The target was (S)-ureidoglycine aminohydrolase cupin domain-containing protein.

Target sequence: MPLERIRLDDDSSFTAPTPVGAPLGQPVAHACTAGHRNVPDGKGSTGVWECSPGQFRRQVMEAEYSYIVSGEGSFTPDDGETIEFRAGDALYFTANTQGTWTIRQAVRKTYLILG

Starting minibinder sequence: ESKEEKYMKKMEKLLEDPEILDLVKDMNKQPDGPMFALWYLQELIGVPPLRVSLKDLKELKEEIENAKSKDELKKIVLKFARIVFEENNQ

Predicted structure:
Amino acid sequence: MPLERIRLDDDSSFTAPTPVGAPLGQPVAHACTAGHRNVPDGKGSTGVWECSPGQFRRQVMEAEYSYIVSGEGSFTPDDGETIEFRAGDALYFTANTQGTWTIRQAVRKTYLILG
Amino acid sequence: ESKEEKYMKKMEKLLEDPEILDLVKDMNKQPDGPMFALWYLQELIGVPPLRVSLKDLKELKEEIENAKSKDELKKIVLKFARIVFEENNQ
Repeated sequence: MPLERIRLDDDSSFTAPTPVGAPLGQPVAHACTAGHRNVPDGKGSTGVWECSPGQFRRQVMEAEYSYIVSGEGSFTPDDGETIEFRAGDALYFTANTQGTWTIRQAVRKTYLILG
Repeated sequence: ESKEEKYMKKMEKLLEDPEILDLVKDMNKQPDGPMFALWYLQELIGVPPLRVSLKDLKELKEEIENAKSKDELKKIVLKFARIVFEENNQ
């Protein structure tokens, strides 16, 4: 498999923003992605994700390792304690995590979804 | 009229809007896009977000990517809207 570089700061490569699926109140967060690609053998995907401020529901189906490039917020699992995060943090989600994102400052993250 | 029939009627009416179908296709460009698409549609018809299995999520994403027309896309979304409803409501 050839080496691929993913630019984390190429604003022009992002898809058009779309609203999140299950927003809670206002503002309604909008998300977009850049450089999304499947890894070989269909065992995951990687890319860059950006999300504007807002609170919304999310189901994290596969395990995910993410690095927060910019912004800050929190994630509250349905059955666990709220985790605060900011630029420079990494997040690790186990598969089938369901909870609530609270994005306070627009978040850009790079992700590796496993599986 | 059953709860499922009411849900499916509302969903079908919503998906007659070609701008909604364009939005679903745009949402599908994200890894969790099919889940966001179903949840967005459910929100618009007043249904809380329904849990989507990994199997359904992967199949829906692939079928949306391969859809060749808006009519085909509408049928795909209606199929999975029903599947997810049935899996969450008995």

All structures and effects on binding came from comparing computed predictions, and none was measured.

## Trial 1: tryptophan 39 to glutamate

In the starting design, the first template, Trp39 of helix 3 lay against the target's Gly21, Ala22 and Arg57 through Gln59. With glutamate there, predicted binding worsened. The variant could not be placed reliably, perhaps because a short, charged side chain could not replace the broad ring.

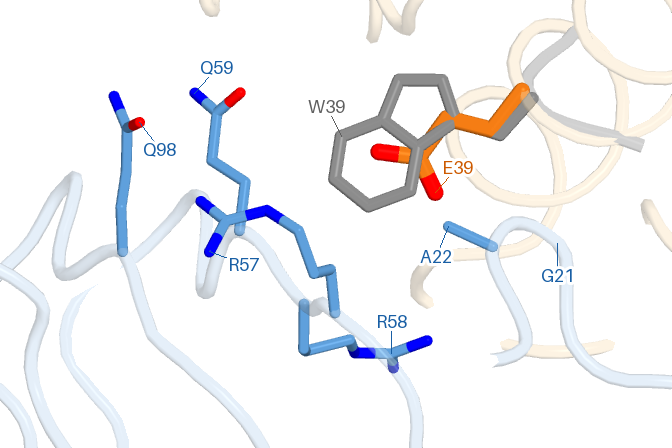
Tryptophan 39 (gray) to glutamate (orange), with target residues including Gly21, Ala22 and Arg58 in blue. Here and below, any dashes link polar atoms that lie close in one sampled model; a bond that most other predictions lack is treated as absent in the text.

## Trial 2: glutamate 43 to tyrosine

Glu43, in helix 3, only grazed the target's Gly21. In the presence of tyrosine, predicted binding appeared enhanced. Tyr43 rested against target Pro23, and this ring-to-ring contact probably outweighed a few contacts lost elsewhere. The edit entered the template.

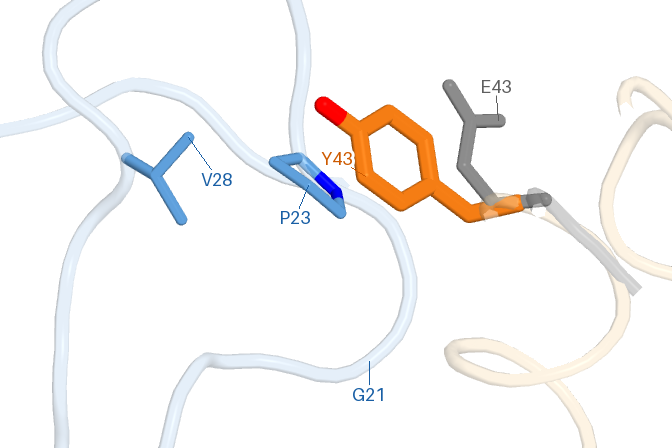
Glutamate 43 to tyrosine, with target Gly21, Pro23 and Val28.

## Trial 3: methionine 35 to alanine

Met35, in helix 3, touched the target's Gln59. Judged against the template, alanine conferred diminished predicted binding. Ala35 held no consistent contact, suggesting that a methyl group was too short to reach the target.

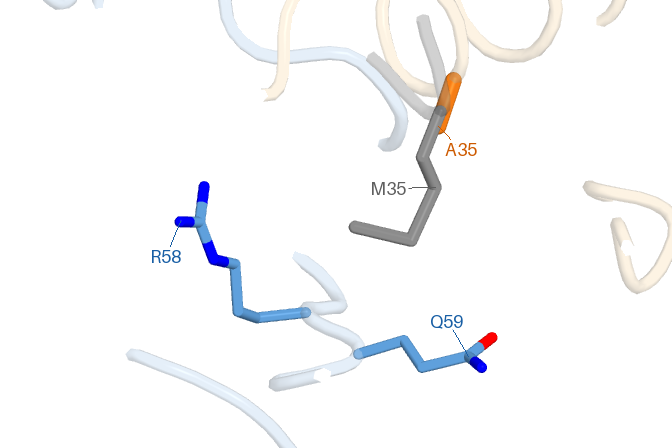
Methionine 35 to alanine, with target Arg58 and Gln59.

## Trial 4: aspartate 32 to leucine

Asp32, in a binder loop, formed a salt bridge with the target's Arg58. Leucine, when placed in the template, seemed unfavorable to modelled binding. It merely brushed target Arg58 and Met61, apparently too little to repay the lost charge pairing.

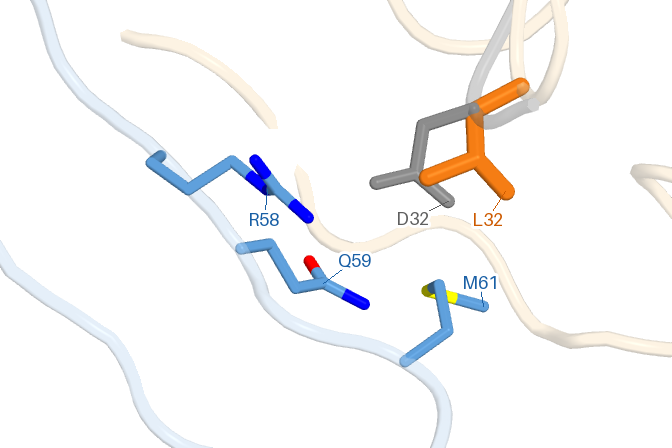
Aspartate 32 to leucine, with target Arg58, Gln59 and Met61.

## Trial 5: tyrosine 40 to tryptophan

Tyr40, in helix 3, contacted the target's Pro19 and Gly21, with a backbone-to-backbone hydrogen bond to the latter. Predicted binding under the edit was roughly preserved. Trp40 kept that bond and touched target Pro19 and Pro23, so either large aromatic ring seemed to serve. The template retained tyrosine.

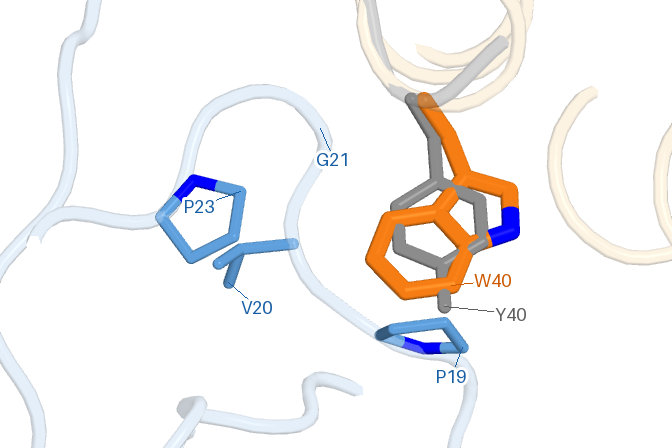
Tyrosine 40 to tryptophan, with target Pro19, Gly21 and Pro23.

## Trial 6: arginine 51 to methionine

Arg51, in a binder loop, skimmed the target's Gln59, Asn96 and Gln98. Taken alone, the methionine variant was predicted to bind about as tightly as the template. Met51 settled against Gln59 and Gln98, but binder Val52 lost its backbone hydrogen bond to Gln59, possibly an even trade. Arginine stayed.

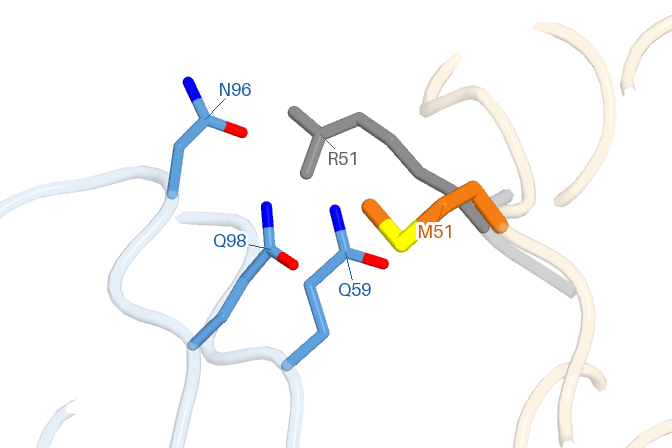
Arginine 51 to methionine, with target Gln59, Asn96 and Gln98.

## Trial 7: tryptophan 39 to phenylalanine

Binder Trp39 bridged the target's loop at Gly21 and Ala22 and its strand at Arg57 through Gln59. With phenylalanine, predicted binding worsened greatly. The smaller ring kept only the loop contacts, suggesting that reaching the strand mattered more than simply being aromatic.

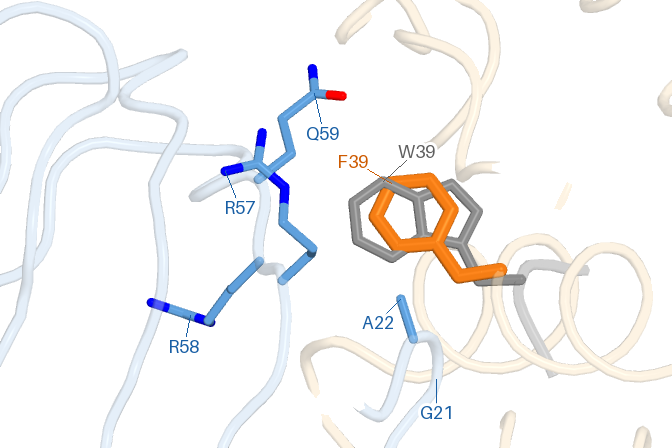
Tryptophan 39 to phenylalanine, with target Gly21, Ala22 and Arg57 through Gln59.

## Trial 8: glutamine 30 to phenylalanine

Gln30, in a binder loop, hydrogen-bonded to the target's Thr18 and Ala31 backbone and lay against Ala31 and Thr33. In the presence of phenylalanine, predicted binding appeared sharply diminished. No dependable bound arrangement emerged. The rigid ring may have been too bulky for this site.

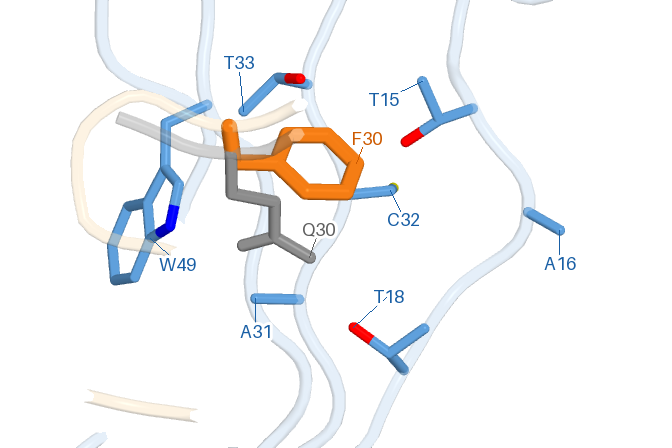
Glutamine 30 to phenylalanine, overlaid on the earlier design's pose, with target Thr18, Ala31 and Thr33.

## Trial 9: leucine 54 to asparagine

Leu54, in helix 4, rested on the target's Met61 and Glu62. Judged against the template, asparagine conferred essentially no change in predicted binding. Asn54 still touched Met61 and hydrogen-bonded to Glu62, plausibly offsetting the lost nonpolar contact. The template kept leucine.

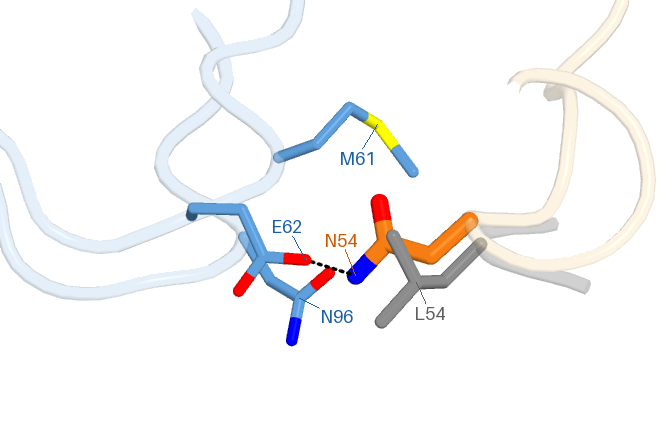
Leucine 54 to asparagine, with target Met61, Glu62 and Asn96.

## Trial 10: glutamine 30 to valine

This edit removed the amide through which binder Gln30 bonded to the target's Thr18 and Ala31. Valine, when placed in the template, seemed inconsequential for predicted binding. It nestled against target Cys32 and Thr33, while binder Phe36 gained contact with target Val20 and Phe56. A compact fit may have compensated for the hydrogen bonds. Glutamine remained.

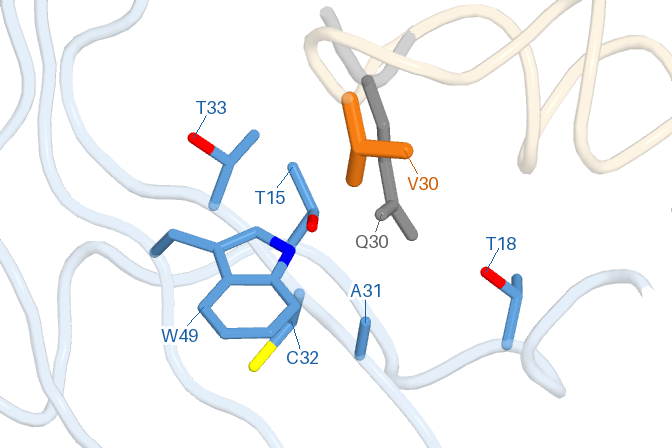
Glutamine 30 to valine, with target Thr18, Ala31, Cys32 and Thr33.

## Trial 11: methionine 27 to leucine

Met27, in helix 2, leaned on the target's Thr18. Predicted binding under the edit was severely impaired. The complex was too uncertain for contacts to explain why, though branched leucine may not have fitted where flexible methionine did.

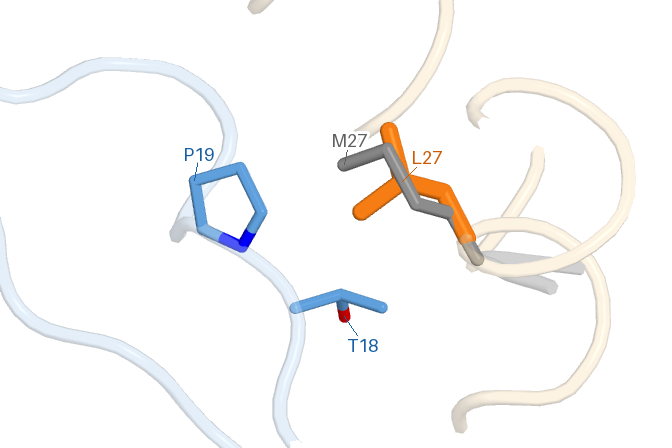
Methionine 27 to leucine, with target Thr18 and Pro19.

## Trial 12: tyrosine 40 to asparagine

Binder Tyr40 lay along the target's loop at Pro19 and Gly21. Taken alone, the asparagine variant was expected to bind far less tightly than the template. Its position on the target was unresolved. Since tryptophan had been tolerated, the likely cause was the loss of a broad ring against this loop.

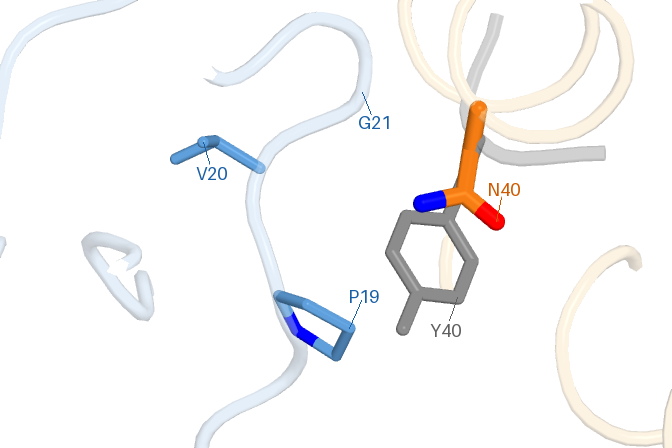
Tyrosine 40 to asparagine, with target Pro19, Val20 and Gly21.

## Trial 13: phenylalanine 36 to aspartate

Phe36, in helix 3, touched the target's Gly21. With aspartate, predicted binding improved greatly. Asp36 kept that contact and formed a salt bridge with target Arg58, which binder Met35 now also touched. A second carboxylate, alongside binder Asp32, probably suited the positive arginine better than a hydrophobic ring had. The edit joined Tyr43 in the template.

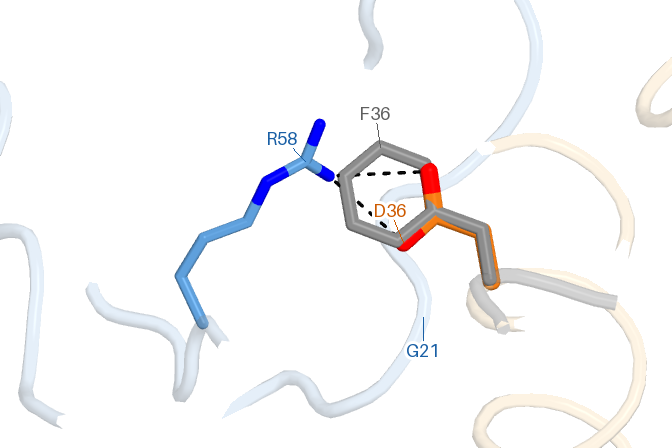
Phenylalanine 36 to aspartate, with target Gly21 and Arg58.

## Trial 14: aspartate 26 to glutamate

Asp26, in helix 2, scarcely reached the target's Thr18. In the presence of glutamate, modelled binding appeared enhanced. Glu26 hydrogen-bonded to the backbone of target Ala16 and lay against Ala16 and Thr18, while binder Met27 regained contact with target Pro19. The charge was unchanged, so the extra methylene's reach was the likely cause. The edit was carried forward.

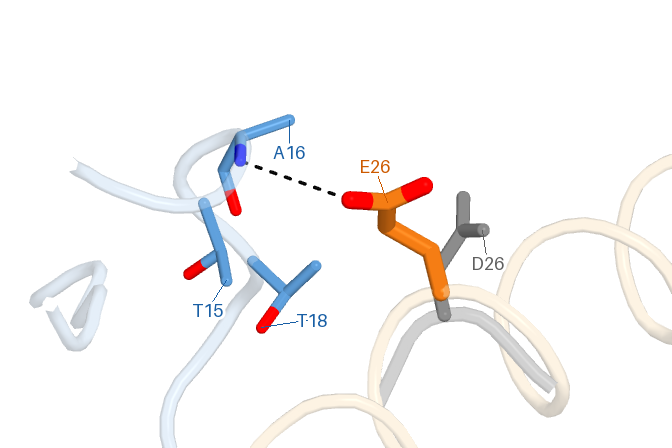
Aspartate 26 to glutamate, with target Thr15, Ala16 and Thr18.

## Trial 15: aspartate 36 to leucine

Binder Asp36 touched the target's Gly21 and paired with its Arg58. Judged against the template, leucine conferred diminished predicted binding. Leu36 still met Gly21 but could form no salt bridge. Other contacts shifted too, but the result supported charge as the reason aspartate had helped.

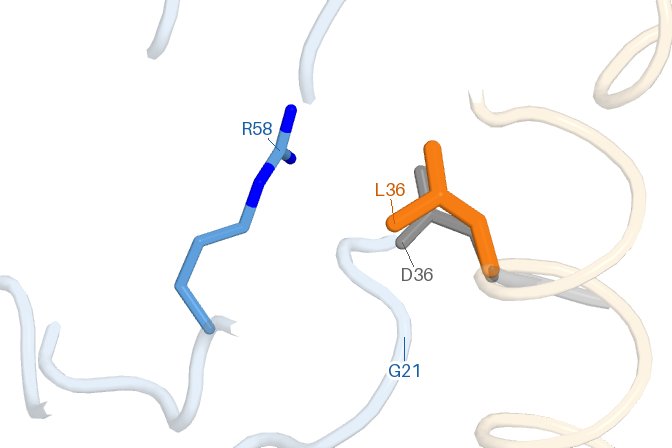
Aspartate 36 to leucine, with target Gly21 and Arg58.

## Trial 16: glutamine 30 to histidine

Binder Gln30 now hydrogen-bonded to the target's Thr18, Thr33 and Ala31 backbone, and touched Cys32. Histidine, when placed in the template, seemed unfavorable to predicted binding. His30 touched only Thr33. Its ring probably offered neither glutamine's bonding geometry nor valine's compact fit.

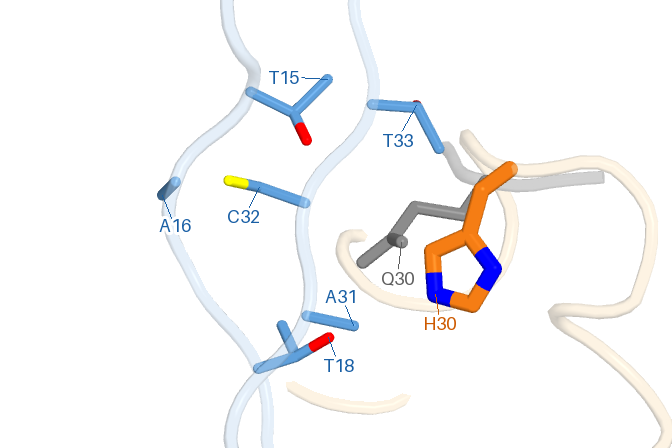
Glutamine 30 to histidine, with target Thr18, Ala31, Cys32 and Thr33.

## What the predictions favored

The best design was the template from trial 14, carrying glutamate 43 to tyrosine, phenylalanine 36 to aspartate and aspartate 26 to glutamate. It was predicted to bind far better than the start.

Final sequence: ESKEEKYMKKMEKLLEDPEILDLVKEMNKQPDGPMDALWYLQYLIGVPPLRVSLKDLKELKEEIENAKSKDELKKIVLKFARIVFEENNQ

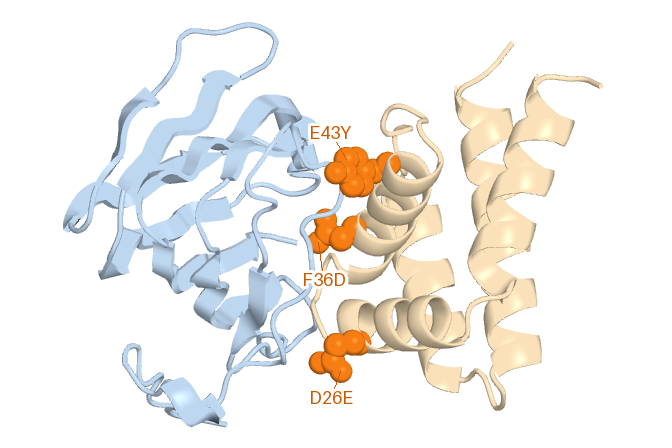
The final complex, with the target pale blue, the binder pale orange and the side chains of Glu26, Asp36 and Tyr43 as orange spheres.

Along the target's loop from Pro19 to Pro23, the predictions favored large aromatics on binder helix 3: tryptophan at 39, which also reached the neighboring strand, tyrosine or tryptophan at 40, and tyrosine at 43. Around target Arg58, they favored aspartates at binder positions 32 and 36, with methionine's long side chain at 35. Near target Ala16, Thr18 and Thr33, they favored glutamate at binder position 26, methionine at 27, and glutamine or compact valine at 30. Binder positions 51 and 54 each tolerated the one change of polarity tried.

The predictions argued against shrinking binder residues 35, 39 or 40, putting hydrophobic side chains in place of the acids facing Arg58, placing a ring at 30, or treating leucine as a stand-in for methionine at 27.